# Editing an antibody Fv against a Staphylococcus aureus KOW motif-containing protein

The target was a KOW motif-containing protein from Staphylococcus aureus: LKQMGLKEKRIDVQLEVGEQVRIKSAPFANQVGEVQEIETDKFKLTALVDMFGRETPVEVEFDQIENL

The starting Fv, with heavy (HC) and light (LC) chains each numbered sequentially: VH: QVQLVQSGAEMKKPGSSVKVSCKASGGTSRSYIIDWVRQAPGQGLEWMGGILLVRDKPKYAEKFQGRLTITADRATNTAYMELSSLRFEDTAIYYCARASTSIESFQALAYWGQGTLVTVSS VL: DIVMTQSPLSLPVTPGEPASISCRSNQSLSPENNPTGLNWYLQRPGQSPQVLIYFASNRFPGVPDRFSGSGSGTDFTLKISRVEAEDVGVYYCMQIFQEPYTFGPGTKVDIK

Here is the predicted structure of the unmutated complex.
Amino acid sequence: LKQMGLKEKRIDVQLEVGEQVRIKSAPFANQVGEVQEIETDKFKLTALVDMFGRETPVEVEFDQIENL
Amino acid sequence: QVQLVQSGAEMKKPGSSVKVSCKASGGTSRSYIIDWVRQAPGQGLEWMGGILLVRDKPKYAEKFQGRLTITADRATNTAYMELSSLRFEDTAIYYCARASTSIESFQALAYWGQGTLVTVSS
Amino acid sequence: DIVMTQSPLSLPVTPGEPASISCRSNQSLSPENNPTGLNWYLQRPGQSPQVLIYFASNRFPGVPDRFSGSGSGTDFTLKISRVEAEDVGVYYCMQIFQEPYTFGPGTKVDIK
């Protein structure tokens, strides 16, 4: 209940496909990614991050990112 | 649940080309990479290249530059590899694989096709 | 290209006993800003490879906890705490640090 309530409070973050976000969570803290898909009803998105010189999709929850 | 289904086995002659398909089904994300890995009889695994579907951006191991073409059809969630100028040493099982995109397990090649045997013989 | 080696190449095992497989790279796979670019796979006879360990030490979901990975830099180890009959197959390490991605030659684990 508490965890679901916290996630629901963060669902109001306004994000669009193509925007850049910073990942806050290990192991990718401070990596910047470009948003490619947003699943608002599941509180997550897929961003492309540069991993080892390769654009790599990673799924992150809204509370694991911040706007740039 | 993600599944990768590949096209059937091929018998080819030296100098010809082969095109192998890999259709992904299941899952919710359209932003992923399909990699191609081959395994010659009795040998280990060899990465050939891959494609980031959302960018339609292939990458190739240098060994295969000029002979390998990787493409994708986003409308059907299908990736293709085409290997030209086939030689006897290209006889192998060709696998497609997709990495997990979960932050907890990402970049692990978690989903593998069943493999496509390509036999190159006279 | 990054060269990956494995030892031993053949590992006969007795069920219930531990097993250990070494993987080495000719350059560091542990970047300052990224996770360690080393994964482990098992290929059972007649099957496609399956992932066991990613980023050197993390078990992929559903992989039994008898499998563990460790190491950093150029030296990596996969351990099986108590080998079971279903663990037979060829184990590969794979670096994903730099293209072209490369696999080790494999370690064939077999019941003796």

All structures and binding outcomes here were computed rather than measured.

## Mutant 1: HC Ile33→Pro

The bottom line on HC Ile33→Pro was poorer predicted binding, so the starting design remained the running best. Both residues at this CDR-H1 position rested against target Arg54 and Pro57, leaving the loss unexplained by contacts. Proline's constrained backbone, which cannot donate a hydrogen bond, may have suited the site poorly.

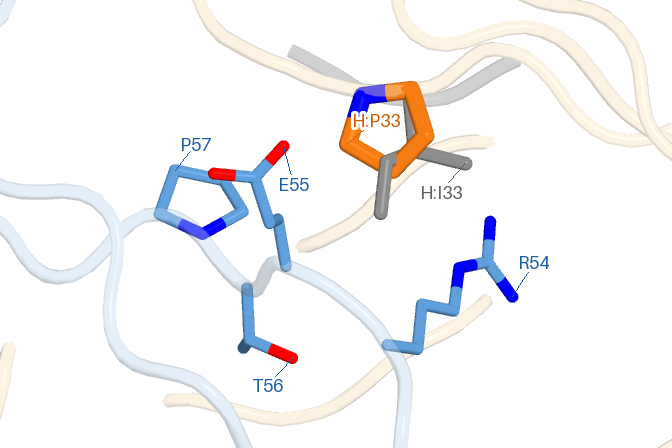
HC Ile33→Pro, old side chain gray and new orange, with target Arg54, Glu55, Thr56 and Pro57 in blue. In every panel, a dashed line is a polar contact in that particular model; only those that persist from model to model count as bonds in the text.

## Mutant 2: HC Phe106→Met

The predicted affinity of HC Phe106→Met came out ahead, making it the running best. This CDR-H3 methionine kept the ring's contacts with target Phe28, Met51, Thr56 and Val58. Next door, HC Gln107 gained hydrogen bonds to target Arg54 and the Met51 backbone, although some packing elsewhere disappeared. A flexible hydrophobic side chain perhaps let these particular neighbours settle better.

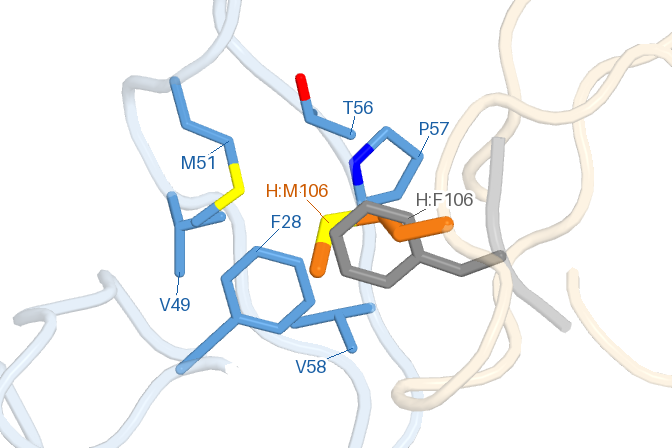
HC Phe106→Met with target Phe28, Met51, Thr56 and Val58.

## Mutant 3: HC Tyr32→Phe

With HC Tyr32→Phe, the binder was expected to grip about as tightly as the running best, and tyrosine stayed. Either CDR-H1 ring only grazed target Pro57, suggesting that the hydroxyl contributed little.

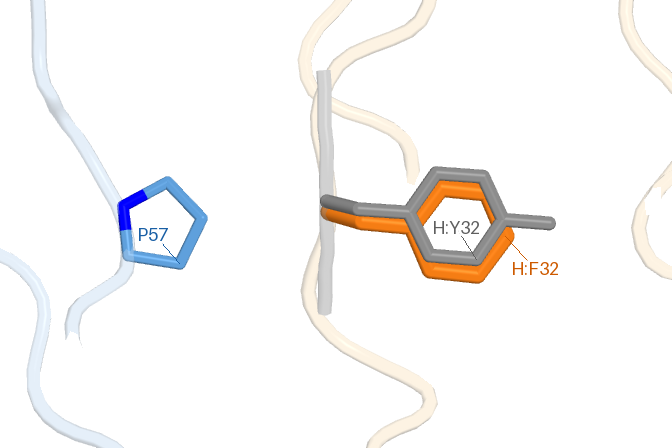
HC Tyr32→Phe with target Pro57.

## Mutant 4: HC Leu52→Gly

HC Leu52→Gly was predicted to be detrimental to binding and was dropped. The CDR-H2 leucine had nestled against target Leu48, Glu55 and Pro57, whereas glycine made no lasting contact. New salt bridges elsewhere, from HC Arg74 to target Glu37 and LC Glu99 to target Arg54, apparently could not compensate for removing the side chain.

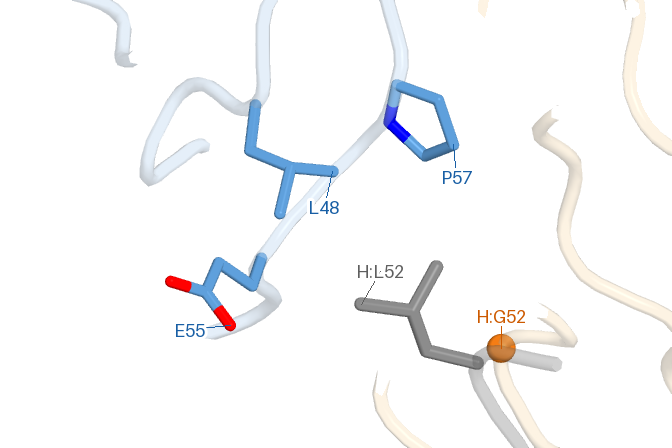
HC Leu52→Gly with target Leu48, Glu55 and Pro57.

## Mutant 5: HC Ser29→His

Modelling suggested that HC Ser29→His did not affect recognition, so serine remained. In CDR-H1, it had only brushed target Glu37, Thr46 and Glu59; histidine hydrogen-bonded to target Glu39 and Glu59. Such bonds replace bonds to water, which may explain the lack of gain.

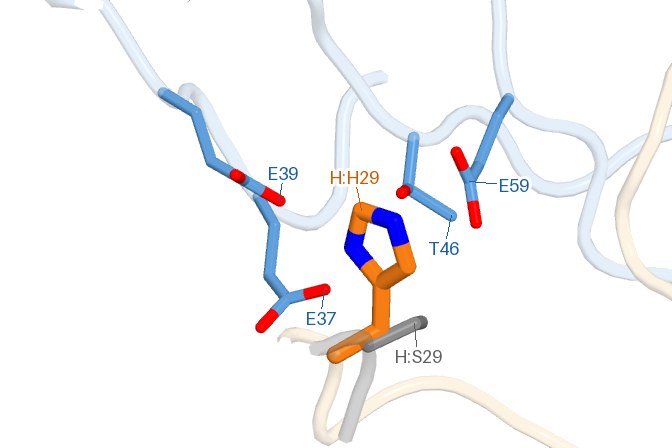
HC Ser29→His with target Glu37, Glu39, Thr46 and Glu59.

## Mutant 6: HC Ile103→Phe and HC Gln107→Gly

The verdict on HC Ile103→Phe with HC Gln107→Gly was improved predicted binding, and both CDR-H3 edits were carried forward. Isoleucine had touched target Val58 and Val60; phenylalanine also reached Ile23, Ser25, Ala26, Pro27 and Phe28, a largely nonpolar target patch. Glycine surrendered glutamine's hydrogen bonds to target Met51, Arg54 and Thr56, while LC Pro31 and LC Phe97 regained contact with target Phe52. Fuller coverage of the patch plausibly helped, but neither edit was tested alone.

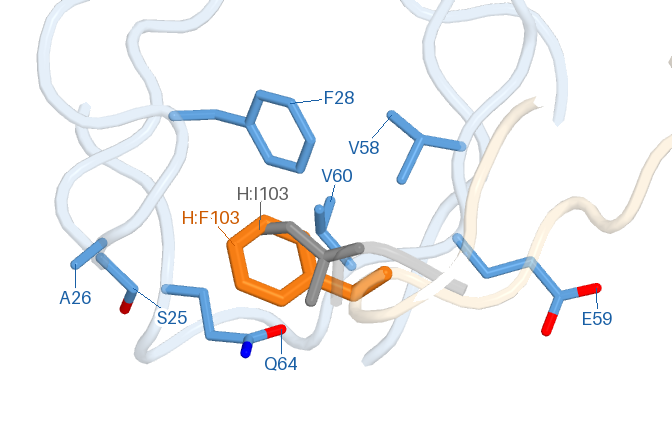
HC Ile103→Phe with target Ser25, Ala26, Phe28, Val58 and Val60.

## Mutant 7: HC Thr101→Met

Set against the running best, HC Thr101→Met came out even in computed affinity and was not kept. This CDR-H3 edit traded a side-chain hydrogen bond to target Glu59 for contact with target Thr46. The backbone-to-backbone bond with target Glu59 survived and may have mattered more than either side chain.

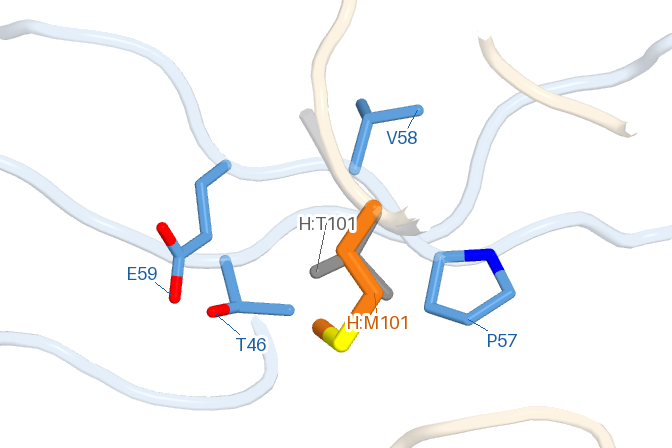
HC Thr101→Met with target Thr46, Pro57 and Glu59.

## Mutant 8: HC Ser29→Tyr

Once HC Ser29→Tyr was made, the modelled grip roughly matched the running best, which stood. Serine by now hydrogen-bonded to target Glu37; tyrosine instead lay across target Glu37, Glu39, Leu45, Thr46 and Glu59. Covering so acidic a surface with a ring probably offered little reward.

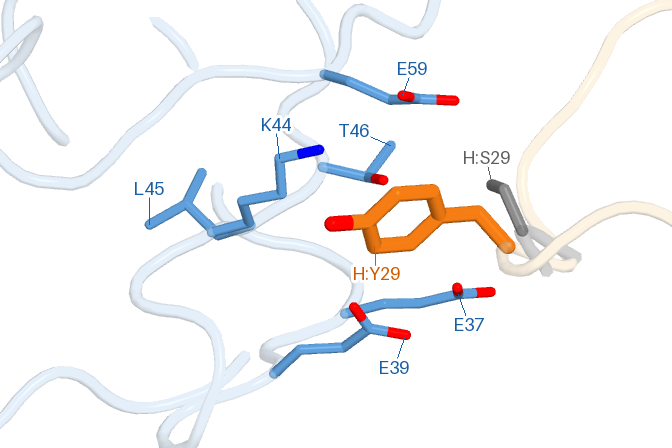
HC Ser29→Tyr with target Glu37, Glu39, Leu45, Thr46 and Glu59.

## Mutant 9: HC Ser31→Asn

Applied to this binder, HC Ser31→Asn was predicted to be neutral and was set aside. The CDR-H1 asparagine still hydrogen-bonded to target Glu37 and added contact with target Thr46, but backbone bonds linking HC positions 30 and 31 to that glutamate disappeared. Gains and losses seemingly cancelled.

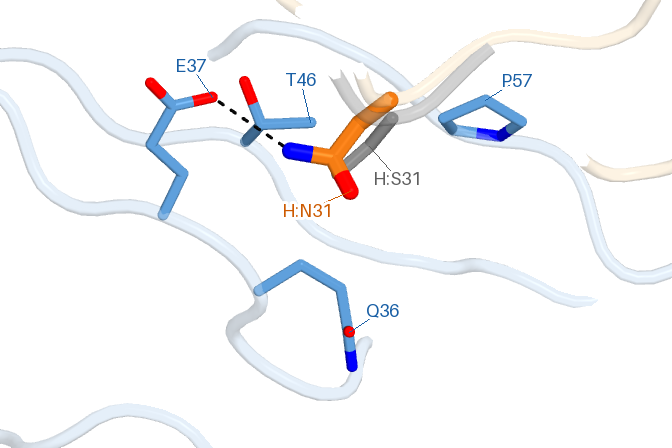
HC Ser31→Asn with target Gln36, Glu37 and Thr46.

## Mutant 10: HC Arg30→Tyr and LC Phe97→Met

Our model suggested that HC Arg30→Tyr with LC Phe97→Met left recognition unchanged, and neither was retained. In CDR-H1, tyrosine preserved the backbone hydrogen bond to target Glu37. In CDR-L3, methionine took over the contact with target Phe52, one hydrophobic side chain apparently standing in for another.

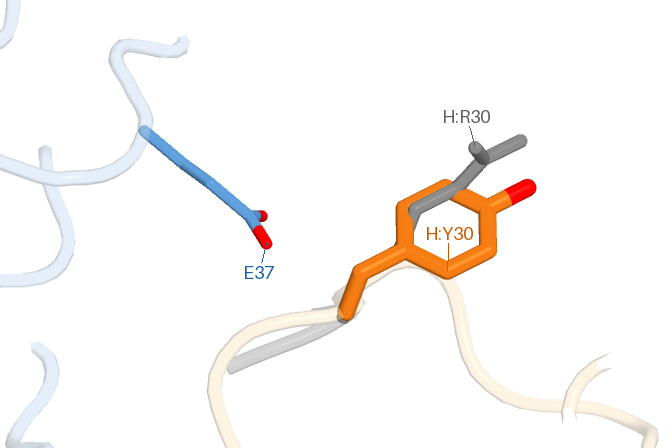
HC Arg30→Tyr with target Glu37.

## Mutant 11: HC Met106→Phe and LC Tyr101→Leu

The net result of HC Met106→Phe with LC Tyr101→Leu was similar predicted binding, so the running best held. Phenylalanine kept methionine's partners except target Val49. The CDR-L3 leucine still leaned on target Arg54 but lost tyrosine's hydrogen bond to it. New bonds from HC Thr28 to target Glu59 and HC Ser29 to target Thr46 may have compensated; alternatively, methionine's earlier advantage depended on neighbours since replaced.

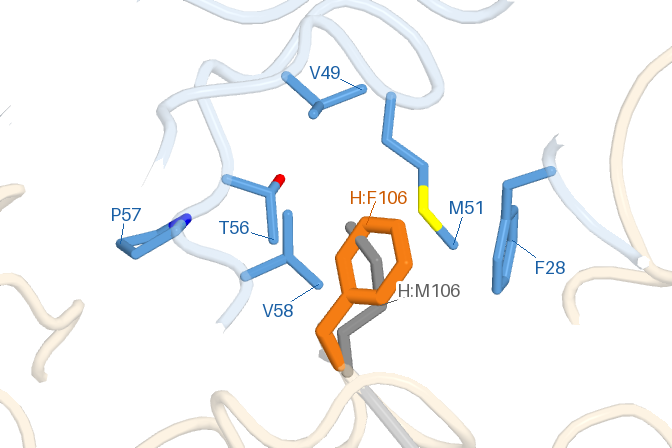
HC Met106→Phe with target Phe28, Val49, Met51 and Val58.

## Mutant 12: HC Thr101→Ser and HC Phe103→Leu

In predicted affinity, HC Thr101→Ser with HC Phe103→Leu finished level with the running best and went no further. Serine retained only the backbone pairing with target Glu59. Leucine lost target Ala26 and Pro27 but still reached Ile23, Ser25, Phe28, Val58 and Val60, suggesting that this target patch did not require an aromatic ring.

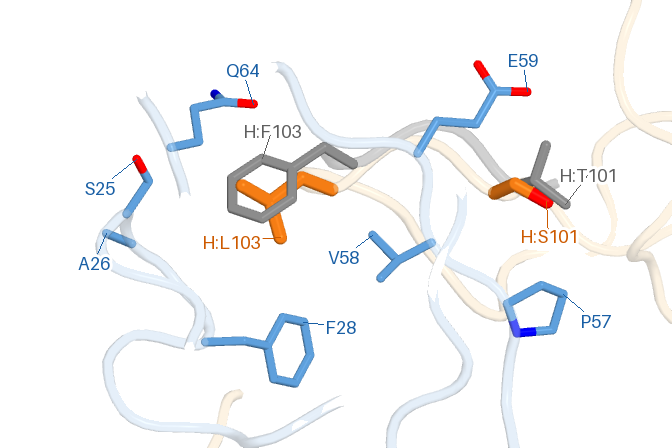
HC Thr101→Ser and HC Phe103→Leu with target Ser25, Phe28, Val58 and Glu59.

## Mutant 13: LC Phe55→Tyr

With LC Phe55→Tyr, the binder was expected to grip more tightly, and it became the running best. The CDR-L2 phenylalanine had contacted target Phe28; tyrosine touched target Phe52 too, as LC Pro31, Asn34 and Phe97 let go of it. HC Thr28 and Ser29 also gained hydrogen bonds to target Glu59 and Thr46, respectively. Spanning two aromatic rings may have helped, though no hydrogen bond to the target revealed a role for the added hydroxyl.

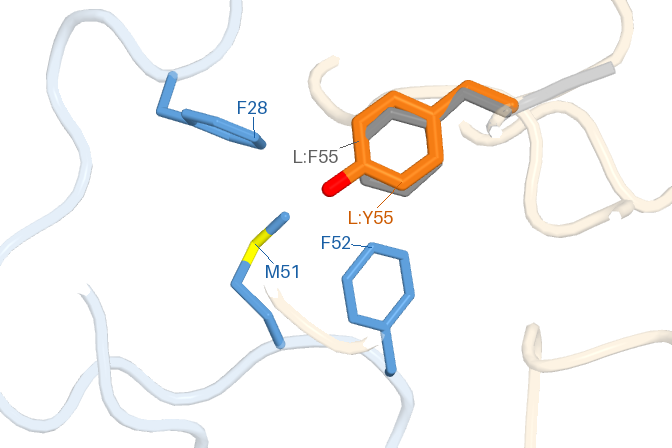
LC Phe55→Tyr with target Phe28, Met51 and Phe52.

## Mutant 14: HC Arg30→Asn

HC Arg30→Asn was predicted to be neutral for binding, so arginine stayed. Asparagine kept the backbone hydrogen bond to target Glu37 and added packing against it. As with tyrosine earlier, side-chain identity seemed to matter little here.

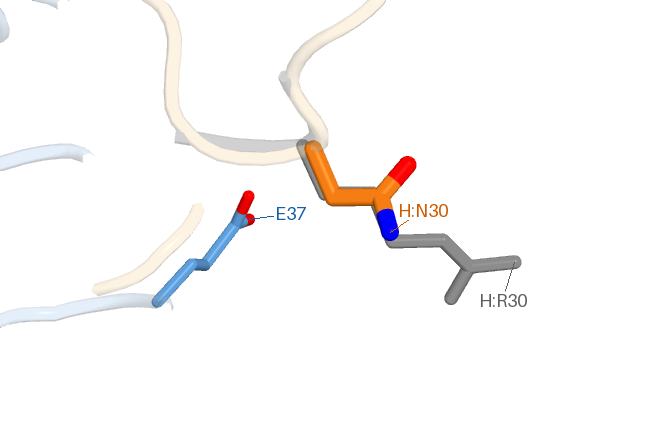
HC Arg30→Asn with target Glu37.

## Mutant 15: HC Leu52→Gln

The model indicated that HC Leu52→Gln made little difference to recognition, and leucine remained. Glutamine lost target Glu55 and Pro57, and the salt bridge from HC Lys57 to target Glu55 broke. Unlike glycine, however, it still reached target Leu48, perhaps the more important contact.

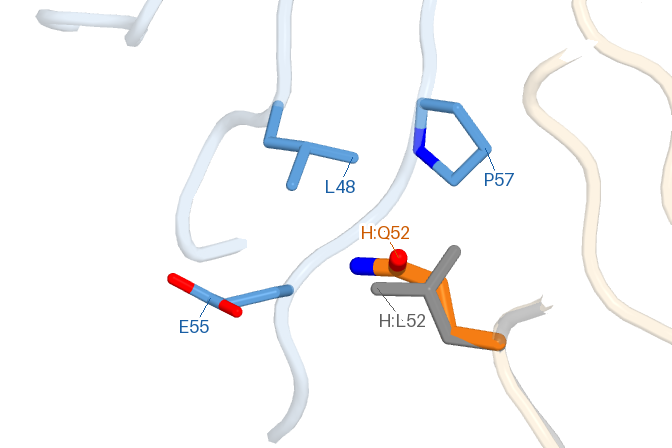
HC Leu52→Gln with target Leu48, Glu55 and Pro57.

## Mutant 16: HC Ser29→Lys

On balance, HC Ser29→Lys left predicted binding unaffected and was not adopted. Lysine maintained contacts with target Thr46 and Glu59 and exchanged a hydrogen bond to target Glu37 for a salt bridge with target Glu39. It also approached target Lys44, whose positive charge may have offset the attraction.

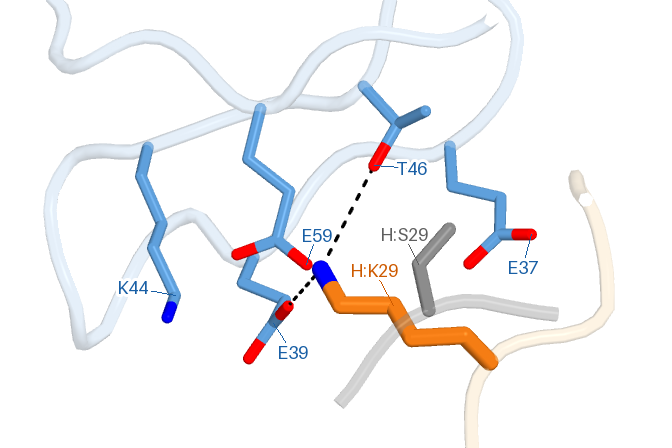
HC Ser29→Lys with target Glu37, Glu39, Lys44 and Thr46.

## Mutant 17: HC Ser31→Tyr and LC Tyr101→Thr

The computed affinity of HC Ser31→Tyr with LC Tyr101→Thr fell behind the running best, and both were discarded. The new HC tyrosine lay against target Gln36, Glu37 and Thr46 without serine's hydrogen bonds. The LC threonine lost steady contact, including bonds to target Arg54 and the Phe52 backbone. HC Ser29 also lost its hydrogen bonds. This thinner polar network was a plausible cause, but either edit could have been responsible.

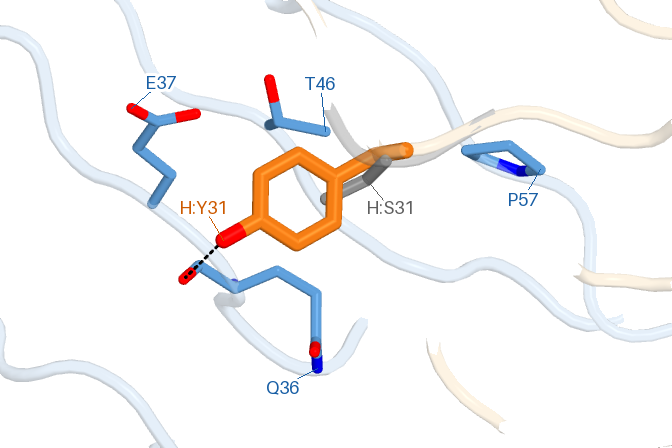
HC Ser31→Tyr with target Gln36, Glu37 and Thr46.

## The final design and what the target wants

The overall best design carried HC Ile103→Phe, HC Phe106→Met, HC Gln107→Gly and LC Phe55→Tyr, and was predicted to bind far better than the start.

Its sequence: VH: QVQLVQSGAEMKKPGSSVKVSCKASGGTSRSYIIDWVRQAPGQGLEWMGGILLVRDKPKYAEKFQGRLTITADRATNTAYMELSSLRFEDTAIYYCARASTSFESMGALAYWGQGTLVTVSS VL: DIVMTQSPLSLPVTPGEPASISCRSNQSLSPENNPTGLNWYLQRPGQSPQVLIYYASNRFPGVPDRFSGSGSGTDFTLKISRVEAEDVGVYYCMQIFQEPYTFGPGTKVDIK

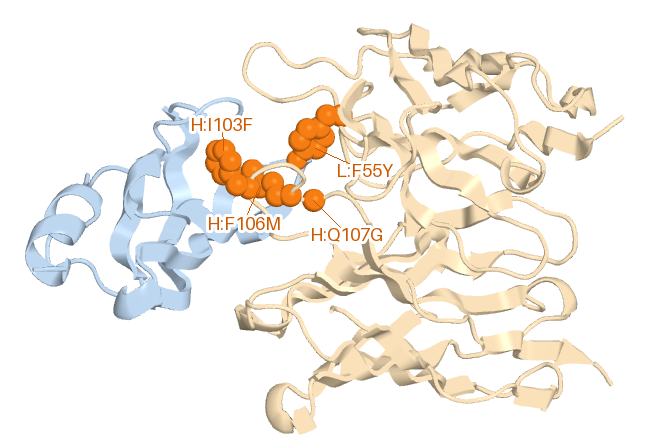
The final complex, target pale blue and binder pale orange, with side chains that differ from the start as orange spheres.

The predictions favored covering the target's hydrophobic surface around Phe28, Met51, Phe52 and Val58. That meant a bulky nonpolar residue at HC 103, tested alongside glycine at HC 107, plus tyrosine at LC 55 and methionine at HC 106, although phenylalanine served there in one combination.

Around this core, they favored a side chain at HC 52 long enough to reach target Leu48. The best design also preserved backbone pairing between HC 101 and target Glu59, held target Arg54 with HC Asp35 and LC Tyr101, and met target Glu55 with HC Arg55 and Lys57.

Extra contacts from HC 29 to 31 to the target's acidic patch brought no predicted gain. The predictions argued against proline at HC 33, glycine at HC 52, and combining tyrosine at HC 31 with threonine at LC 101.